# A nanobody against a Bro-N domain-containing protein

A binder at this site has to cover greasy side chains that lie right beside charged ones, and every polar group it buries needs a partner to replace the water it loses. The target was a Bro-N domain-containing protein from Enterobacterales, and the binder was a nanobody (VHH). All structures and outcomes here were computed, so every effect on binding should be read as a prediction.

Target sequence: MAALSIQPISFSFRETHDIRIHLINAEPWFCLKDVCEVLTVDRTSRLLRELDRKGWANCHTSTEGGEQQLVYVNEPNLYRIIFRSNKPEAKQFQNWVFDDVLPTIK

Starting nanobody: QVQLQESGGGLVQAGGSLRLSCAASGTSVEDNLMGWYRQAPGKEREFVATINPGDLTLYADSVKGRFTISRDNAKNTVYLQMNSLKPEDTAVYYCAVMDADRDFTTYWGQGTQVTVSS

The predicted pose of the binder on its target:
């Protein structure tokens, strides 16, 4: 029985985007790539310099191309990303996190 | 230009220890996500350990309790302390950085061979 990394949980946002979530110390960490696709974030390097560095992690993610390490952000950093977005989807995404994701994980 | 140079590999008997080093230039080990990966002959590259800017460490289950990732920000260097080595730890070990300033591009070192004899 090989010791394998826990796979992320995938949640569907509006049936148009899947958001991968890892639980680290019982807290949700969100796949940054998936969040940026929802919010159409193009300049991620500038955004990341404004986030809390402690709220980044590399997590195992199984993809069709094999195992990869992807960047995940914790809940406070997710809200920082959302609050900086002027996209209409940002409010809907925030509500989805509060209404659908967090209750399911608890 | 991001460069990662691993060192410290070698031949060791089962039960032994090695310490790998990864000296970085063109990127910051303090500000970026750093990791160690390994690839045995005929196998896919697999995750070993990562450390984030906040010192959160994550380990593959196969090495947990035996390996420790750490860094020295002043030397811009990441380490992997490998204890209680087993023949199945035999692989080329690679250091990696996921550089946030370069759109999360992963840069890899050249690798250092670790061979554990029984």
């Amino acid at each position: 029985m090989a010791a394998l990394s826990i796979q992320p949980i995938s949640f569907s946002f509006r049936e148009t985007h899947d958001i991968r979530i890892h639980l680290i110390n019982a807290e949700p960490w969100f796949c940054l790539k998936d969040v940026c696709e929802v919010l159409t974030v193009d300049r991620t390097s500038r955004l990341l310099r404004e986030l809390d560095r402690k709220g980044w992690a590399n997590c195992h993610t199984s993809t069709e191309g094999g195992e990869q390490q992807l960047v995940y952000v914790n809940e406070p950093n997710l809200y920082r990303i959302i609050f900086r977005s002027n996209k209409p989807e940002a409010k809907q995404f925030q509500n989805w996190v509060f209404d659908d994701v967090l209750p399911t994980i608890k | 230009q991001v460069q990662l140079q691993e060192s410290g590999g070698g031949l060791v008997q089962a039960g032994g220890s090695l310490r790998l080093s990864c000296a970085a230039s063109g990127t910051s080990v303090e500000d970026n996500l750093m990791g160690w990966y390994r690839q045995a002959p005929g196998k896919e590259r697999e995750f070993v350990a990562t450390i984030n800017p906040g010192d959160l460490t994550l380990y593959a289950d196969s090495v947990k309790g035996r390996f420790t990732i750490s860094r020295d920000n002043a030397k811009n260097t990441v380490y992997l302390q490998m204890n209680s080595l087993k023949p199945e730890d035999t692989a080329v070990y690679y250091c990696a950085v996921m550089d946030a300033d370069r759109d999360f591009t992963t840069y890899w070192g050249q690798g250092t061979q670790v061979t554990v004899s029984s």

Numbering is sequential along each chain, with no antibody scheme. Target residues are always labelled as such, and all others belong to the nanobody.

In the starting model, CDR2 lay against the target's R53–K54 loop and neighbouring strands, CDR1 touched target A57 and N58, and CDR3 reached helical target L48. Framework residues met target A3, H60 and Q69. Each candidate was made from, and compared with, the best design so far, called the reference.

## CDR2 and CDR3 at the target's loop, strands and helix

N52->Y/M98->S ranked far worse than the starting design. In CDR2, N52 had hydrogen-bonded to the backbone of target K54 and W56, while M98 in CDR3 had packed against target N58 and V71. The candidate could not be placed on the target with confidence. Tyrosine cannot reproduce a short amide's bonding geometry, and serine offers little nonpolar surface, so either mutation could have been responsible.

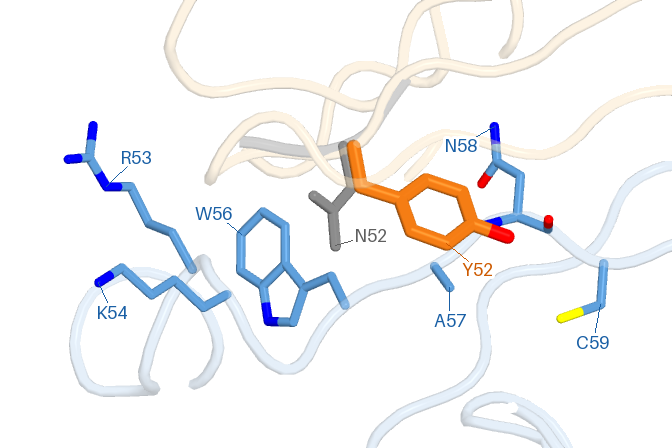
N52->Y laid onto the reference pose near target K54, W56 and N58, with the old side chain gray, the new one orange and target residues blue. These views use one predicted model apiece and draw its polar contacts as dashes; a bond that most other predictions lack is treated as absent in the text.

The predicted effect of G54->E was strongly negative. This CDR2 glycine only grazed target K54, and although glutamate might have paired with that lysine, no reliable complex emerged. The loop may need glycine's small size or backbone freedom.

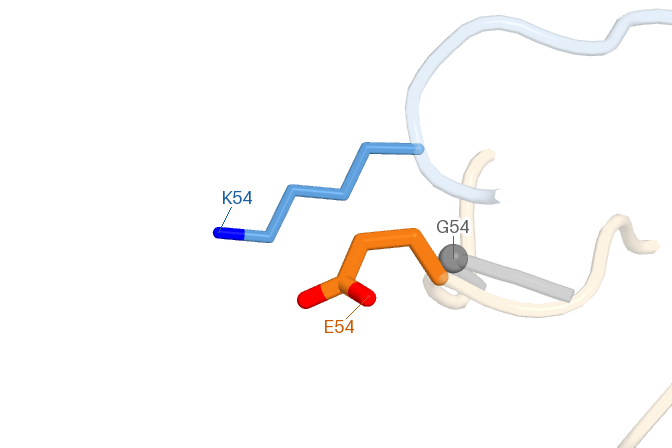
G54->E beside target K54.

D101->S/F104->Y, both in CDR3, gave a much poorer predicted binder. D101 had no consistent target contact at this stage, and F104 rested on target L48. The pair removed a charge and added a hydroxyl to a ring facing a hydrophobic residue. With the resulting pose uncertain, the two effects could not be separated.

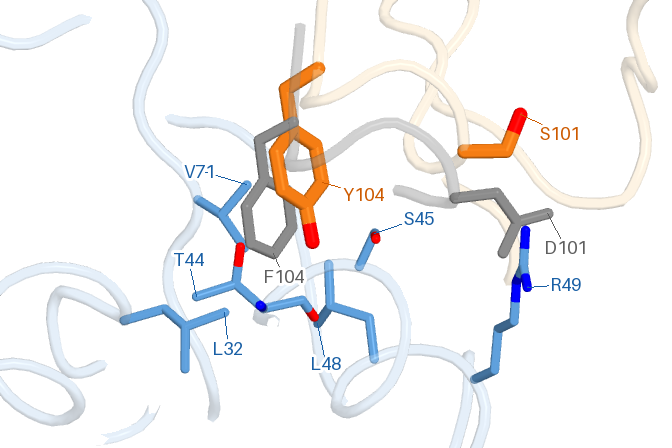
F104->Y and D101->S, with target S45, L48, R49 and V71.

With G54->D/L56->A, the nanobody was expected to be a far weaker binder. Besides giving position 54 a side chain beside target K54, this cut back the CDR2 leucine that lay on target I24 and W29. No dependable pose remained. Alanine would cover little of that hydrophobic patch, but the loss of glycine might have been enough alone.

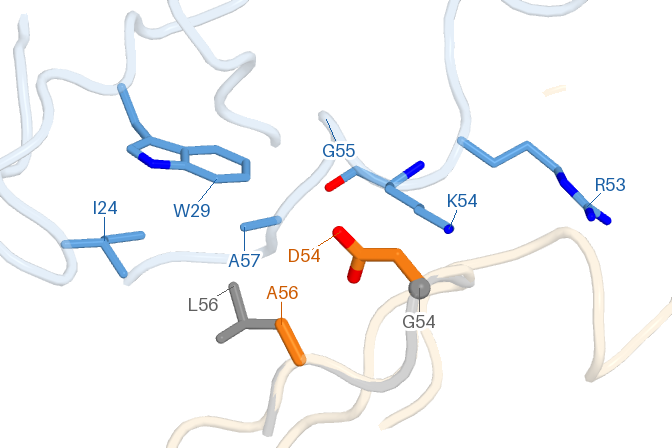
L56->A and G54->D laid onto the reference pose, with target I24, W29 and K54.

## Around target R53

D31->R in CDR1 ranked far worse. The aspartate had made only glancing contact with target R53, and the arginine candidate had no trustworthy pose. So light a contact explains little, though an acid probably suits the surroundings of target R49 and R53 better than another positive charge does.

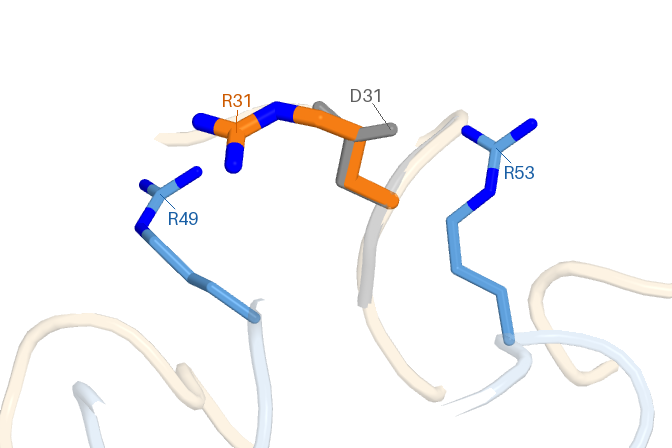
D31->R laid onto the reference pose, with target R49 and R53.

For D31->L/P53->W, the predicted effect was strongly negative. Both original residues had met target R53, D31 marginally and the CDR2 proline by packing against it. The model could not settle on a complex. Losing the acid, crowding the target loop with an indole, or both could account for this.

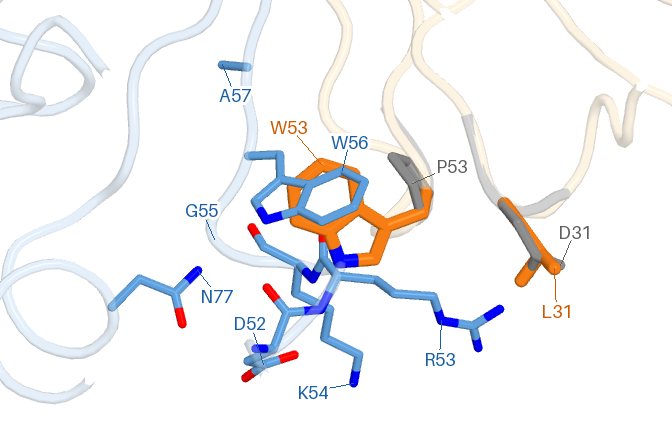
P53->W and D31->L laid onto the reference pose, with target R53, K54 and W56.

P53->V was a better predicted binder and became the reference. Proline had packed only on target R53, whereas valine reached both target R53 and K54. Arginine and lysine have long hydrocarbon stems, which a compact nonpolar side chain can lean on while leaving their charges exposed. Removing the proline ring may also have let CDR2 settle differently.

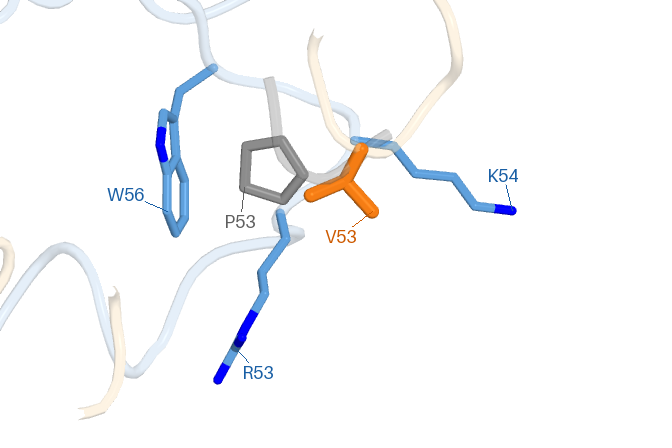
P53->V, with target R53, K54 and W56.

## The charged end of CDR3

D101->N/F104->I was expected to be a much weaker binder than the new reference. In that reference, D101 formed a salt bridge with target R53, and F104 lay across target S45, L48, R49 and W56. Asparagine keeps aspartate's shape without its charge, and isoleucine replaces a flat ring with a branched chain. The candidate's placement was unreliable, and neither change could be singled out.

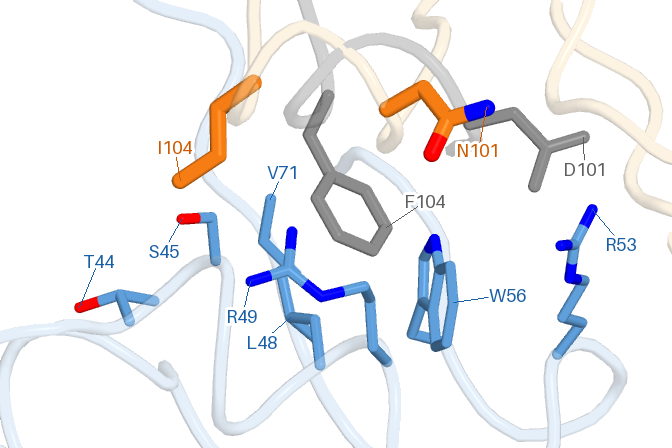
F104->I and D101->N laid onto the reference pose, with target S45, L48, R49, R53 and W56.

D101->K/D103->S also ranked far worse. It removed the salt bridge from D101 to target R53 and the one from D103 to target R49, and D103 had hydrogen-bonded to target S45 as well. No convincing pose was found. Together the mutations turned an acidic stretch facing two arginines into a positive one, a likely electrostatic mismatch.

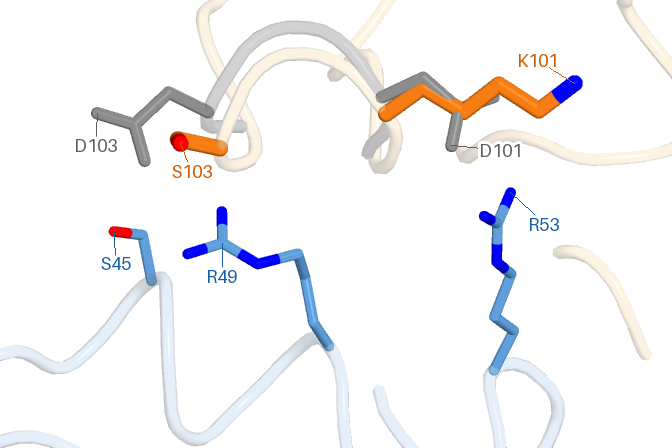
D103->S and D101->K laid onto the reference pose, with target S45, R49 and R53.

## CDR2 from position 52 to 56

L56->Y was a much poorer predicted binder. Leucine had fitted against target I24 and W29, but with tyrosine the binding mode became uncertain. An aromatic ring might seem a natural partner for tryptophan, yet this patch appeared to prefer leucine's size and aliphatic shape.

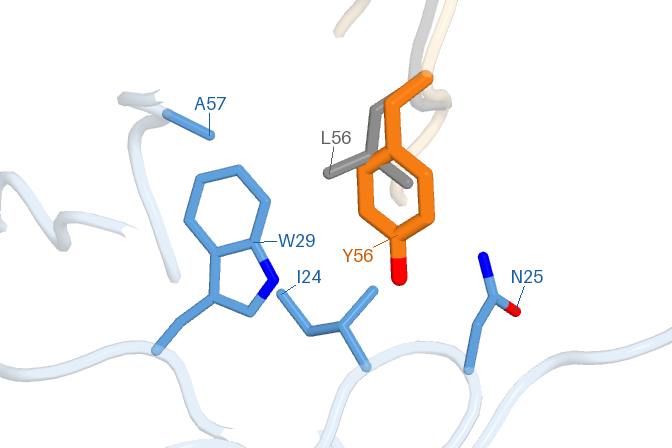
L56->Y laid onto the reference pose, with target I24, N25, W29 and A57.

G54->M had a strongly negative predicted effect. Glycine's faint contact with target K54 gave way to a complex that could not be modelled reliably. A neutral, flexible side chain had now fared as badly as the acids, which pointed to limited room or backbone geometry more than to charge.

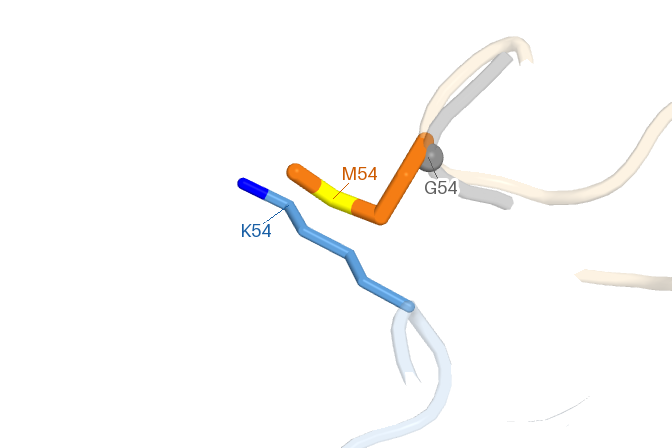
G54->M laid onto the reference pose beside target K54.

N52->Q/V53->F ranked far below the reference. Glutamine lengthened the amide that had bonded to the backbone of target K54 and W56, and phenylalanine enlarged the residue resting on target R53 and K54. No firm pose resulted. Either could have pushed CDR2 away from the target loop.

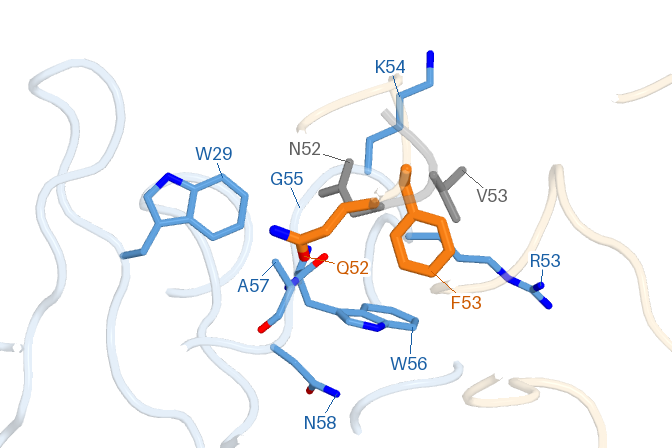
N52->Q and V53->F laid onto the reference pose, with target R53, K54 and W56.

N52->Y on its own was expected to be a far weaker binder. The amide that bonded to target K54 and W56 was gone, and again no credible complex formed. In this background, the tyrosine needed no help from M98->S to do the damage. Backbone partners have little freedom to move, which probably makes length and geometry critical at position 52.

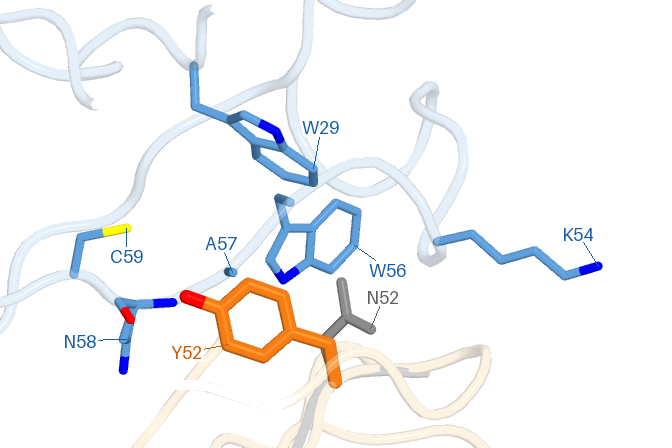
N52->Y laid onto the reference pose, with target W29, K54, W56 and N58.

## Packing around target L48, R53 and W56

A100->L/F104->G ranked better and was carried forward as the reference. A100 in CDR3 had only brushed target R53 and W56, while leucine packed against target L48, R49, R53 and W56. Position 104 gave up its broad contact and merely skimmed target S45. Leucine thus took over much of the surface that phenylalanine had covered, perhaps using room freed by glycine, though neither mutation was tested alone. The gain came despite L33 losing contact with target A57 and L58 with target I24.

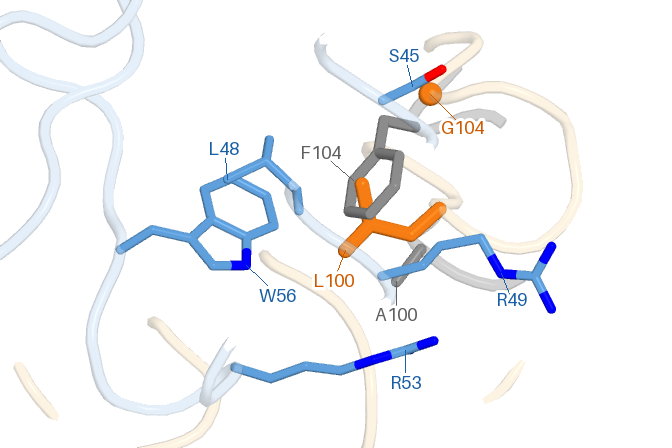
A100->L and F104->G, with target S45, L48, R49, R53 and W56.

The reversion V53->P was a much poorer predicted binder. Proline kept the packing on target R53 but lost that on target K54. Contacts appeared elsewhere, from L33 to target A57, Y37 to target Q69 and L58 to target I24, without making up the difference. Valine was therefore favored with both versions of CDR3.

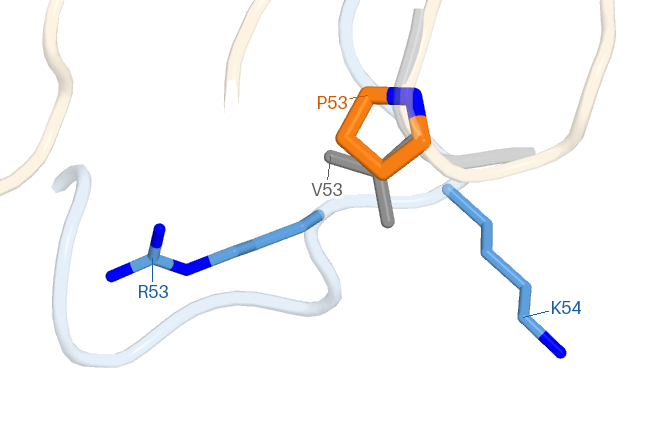
V53->P, with target R53 and K54.

## CDR1 and CDR2 on the target strands

The predicted effect of L33->I in CDR1 was positive, and this candidate became the reference. Leucine had packed on target W56 and N58, and isoleucine added target A57 between them. Y37 regained target Q69, L58 regained target I24, and framework D61 hydrogen-bonded to the backbone of target S5, while M98 left target W56. Branching closer to the backbone may have seated the nanobody more snugly along the strand.

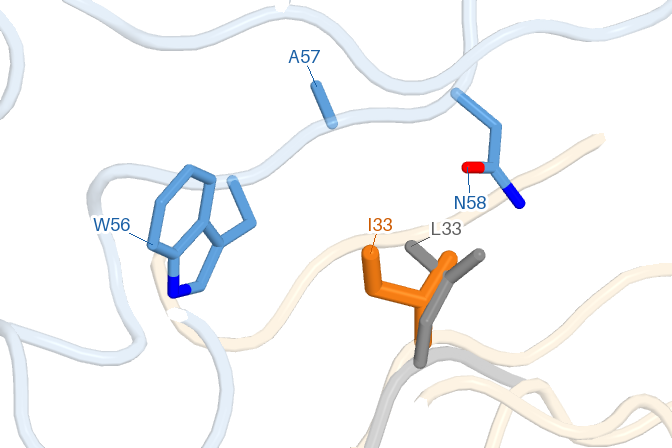
L33->I, with target W56, A57 and N58.

I33->Q was expected to be a much weaker binder. Glutamine still packed on target W56, A57 and N58, and even added a hydrogen bond to the target N58 backbone. M98 regained target W56, and the L100 backbone bonded to target R49. However, L58 lost target I24, M98 lost target V71, and D61 lost its bond to target S5. The new bonds may not have repaid those losses and the cost of burying an amide.

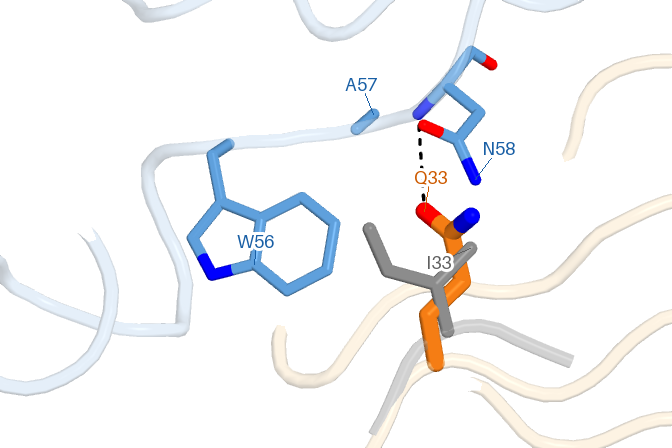
I33->Q, with target W56, A57 and N58.

L56->R ranked far worse. It replaced the leucine on target I24 and W29 with a long, charged side chain and left no well-defined pose. As with tyrosine, a larger and more polar residue seemed ill suited to this hydrophobic patch.

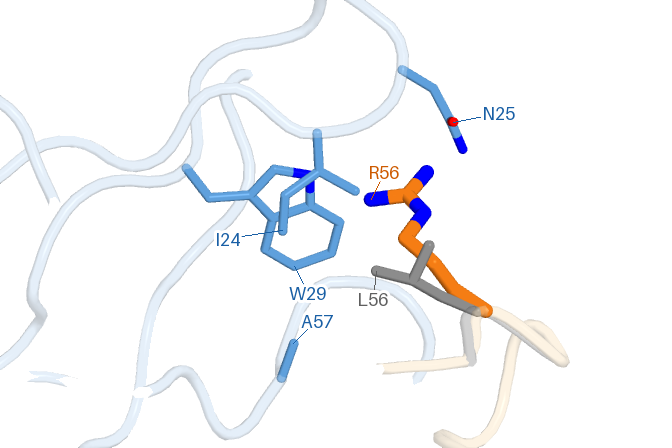
L56->R laid onto the reference pose, with target I24, N25, W29 and A57.

## The whole interface

The best design carried L33->I/P53->V/A100->L/F104->G. It ranked far better than the start, and its interface was modelled with confidence.

Final nanobody: QVQLQESGGGLVQAGGSLRLSCAASGTSVEDNIMGWYRQAPGKEREFVATINVGDLTLYADSVKGRFTISRDNAKNTVYLQMNSLKPEDTAVYYCAVMDLDRDGTTYWGQGTQVTVSS

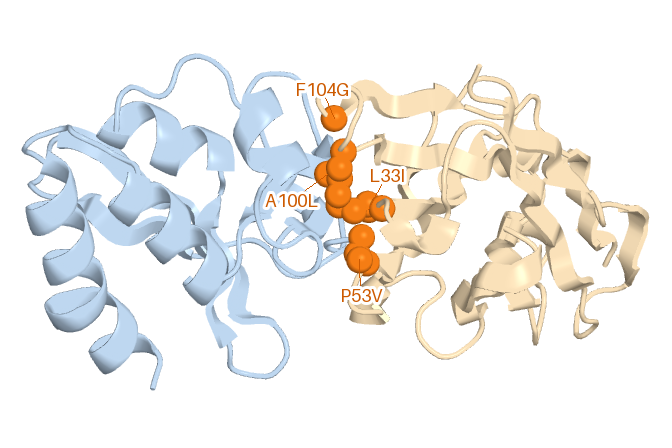
The final complex, with the target pale blue, the nanobody pale orange and side chains that differ from the start as orange spheres.

The predictions favor aliphatic side chains of closely matched size: I33 along target W56–N58, V53 on target R53 and K54, L56 on target I24 and W29, and L100 against target L48, R53 and W56, with L100 supported only in combination with G104. They also favor keeping N52 for its bonds to the target backbone and glycine at 54.

Acids appear to suit the basic side of the site. In the final model, D101 formed a salt bridge with target R53, the D31 backbone bonded to the same arginine, and D103 bonded to the target S45 backbone, although D101 and D103 were only ever mutated in pairs. Y37, F47, L58, D61 and M98 completed the interface but were never tested singly.

The predictions argue against added bulk at 52, 54 and 56, proline at 53, glutamine at 33, and positive charge facing the target arginines. Large aromatics at 53 are also suspect, on the evidence of paired mutations only.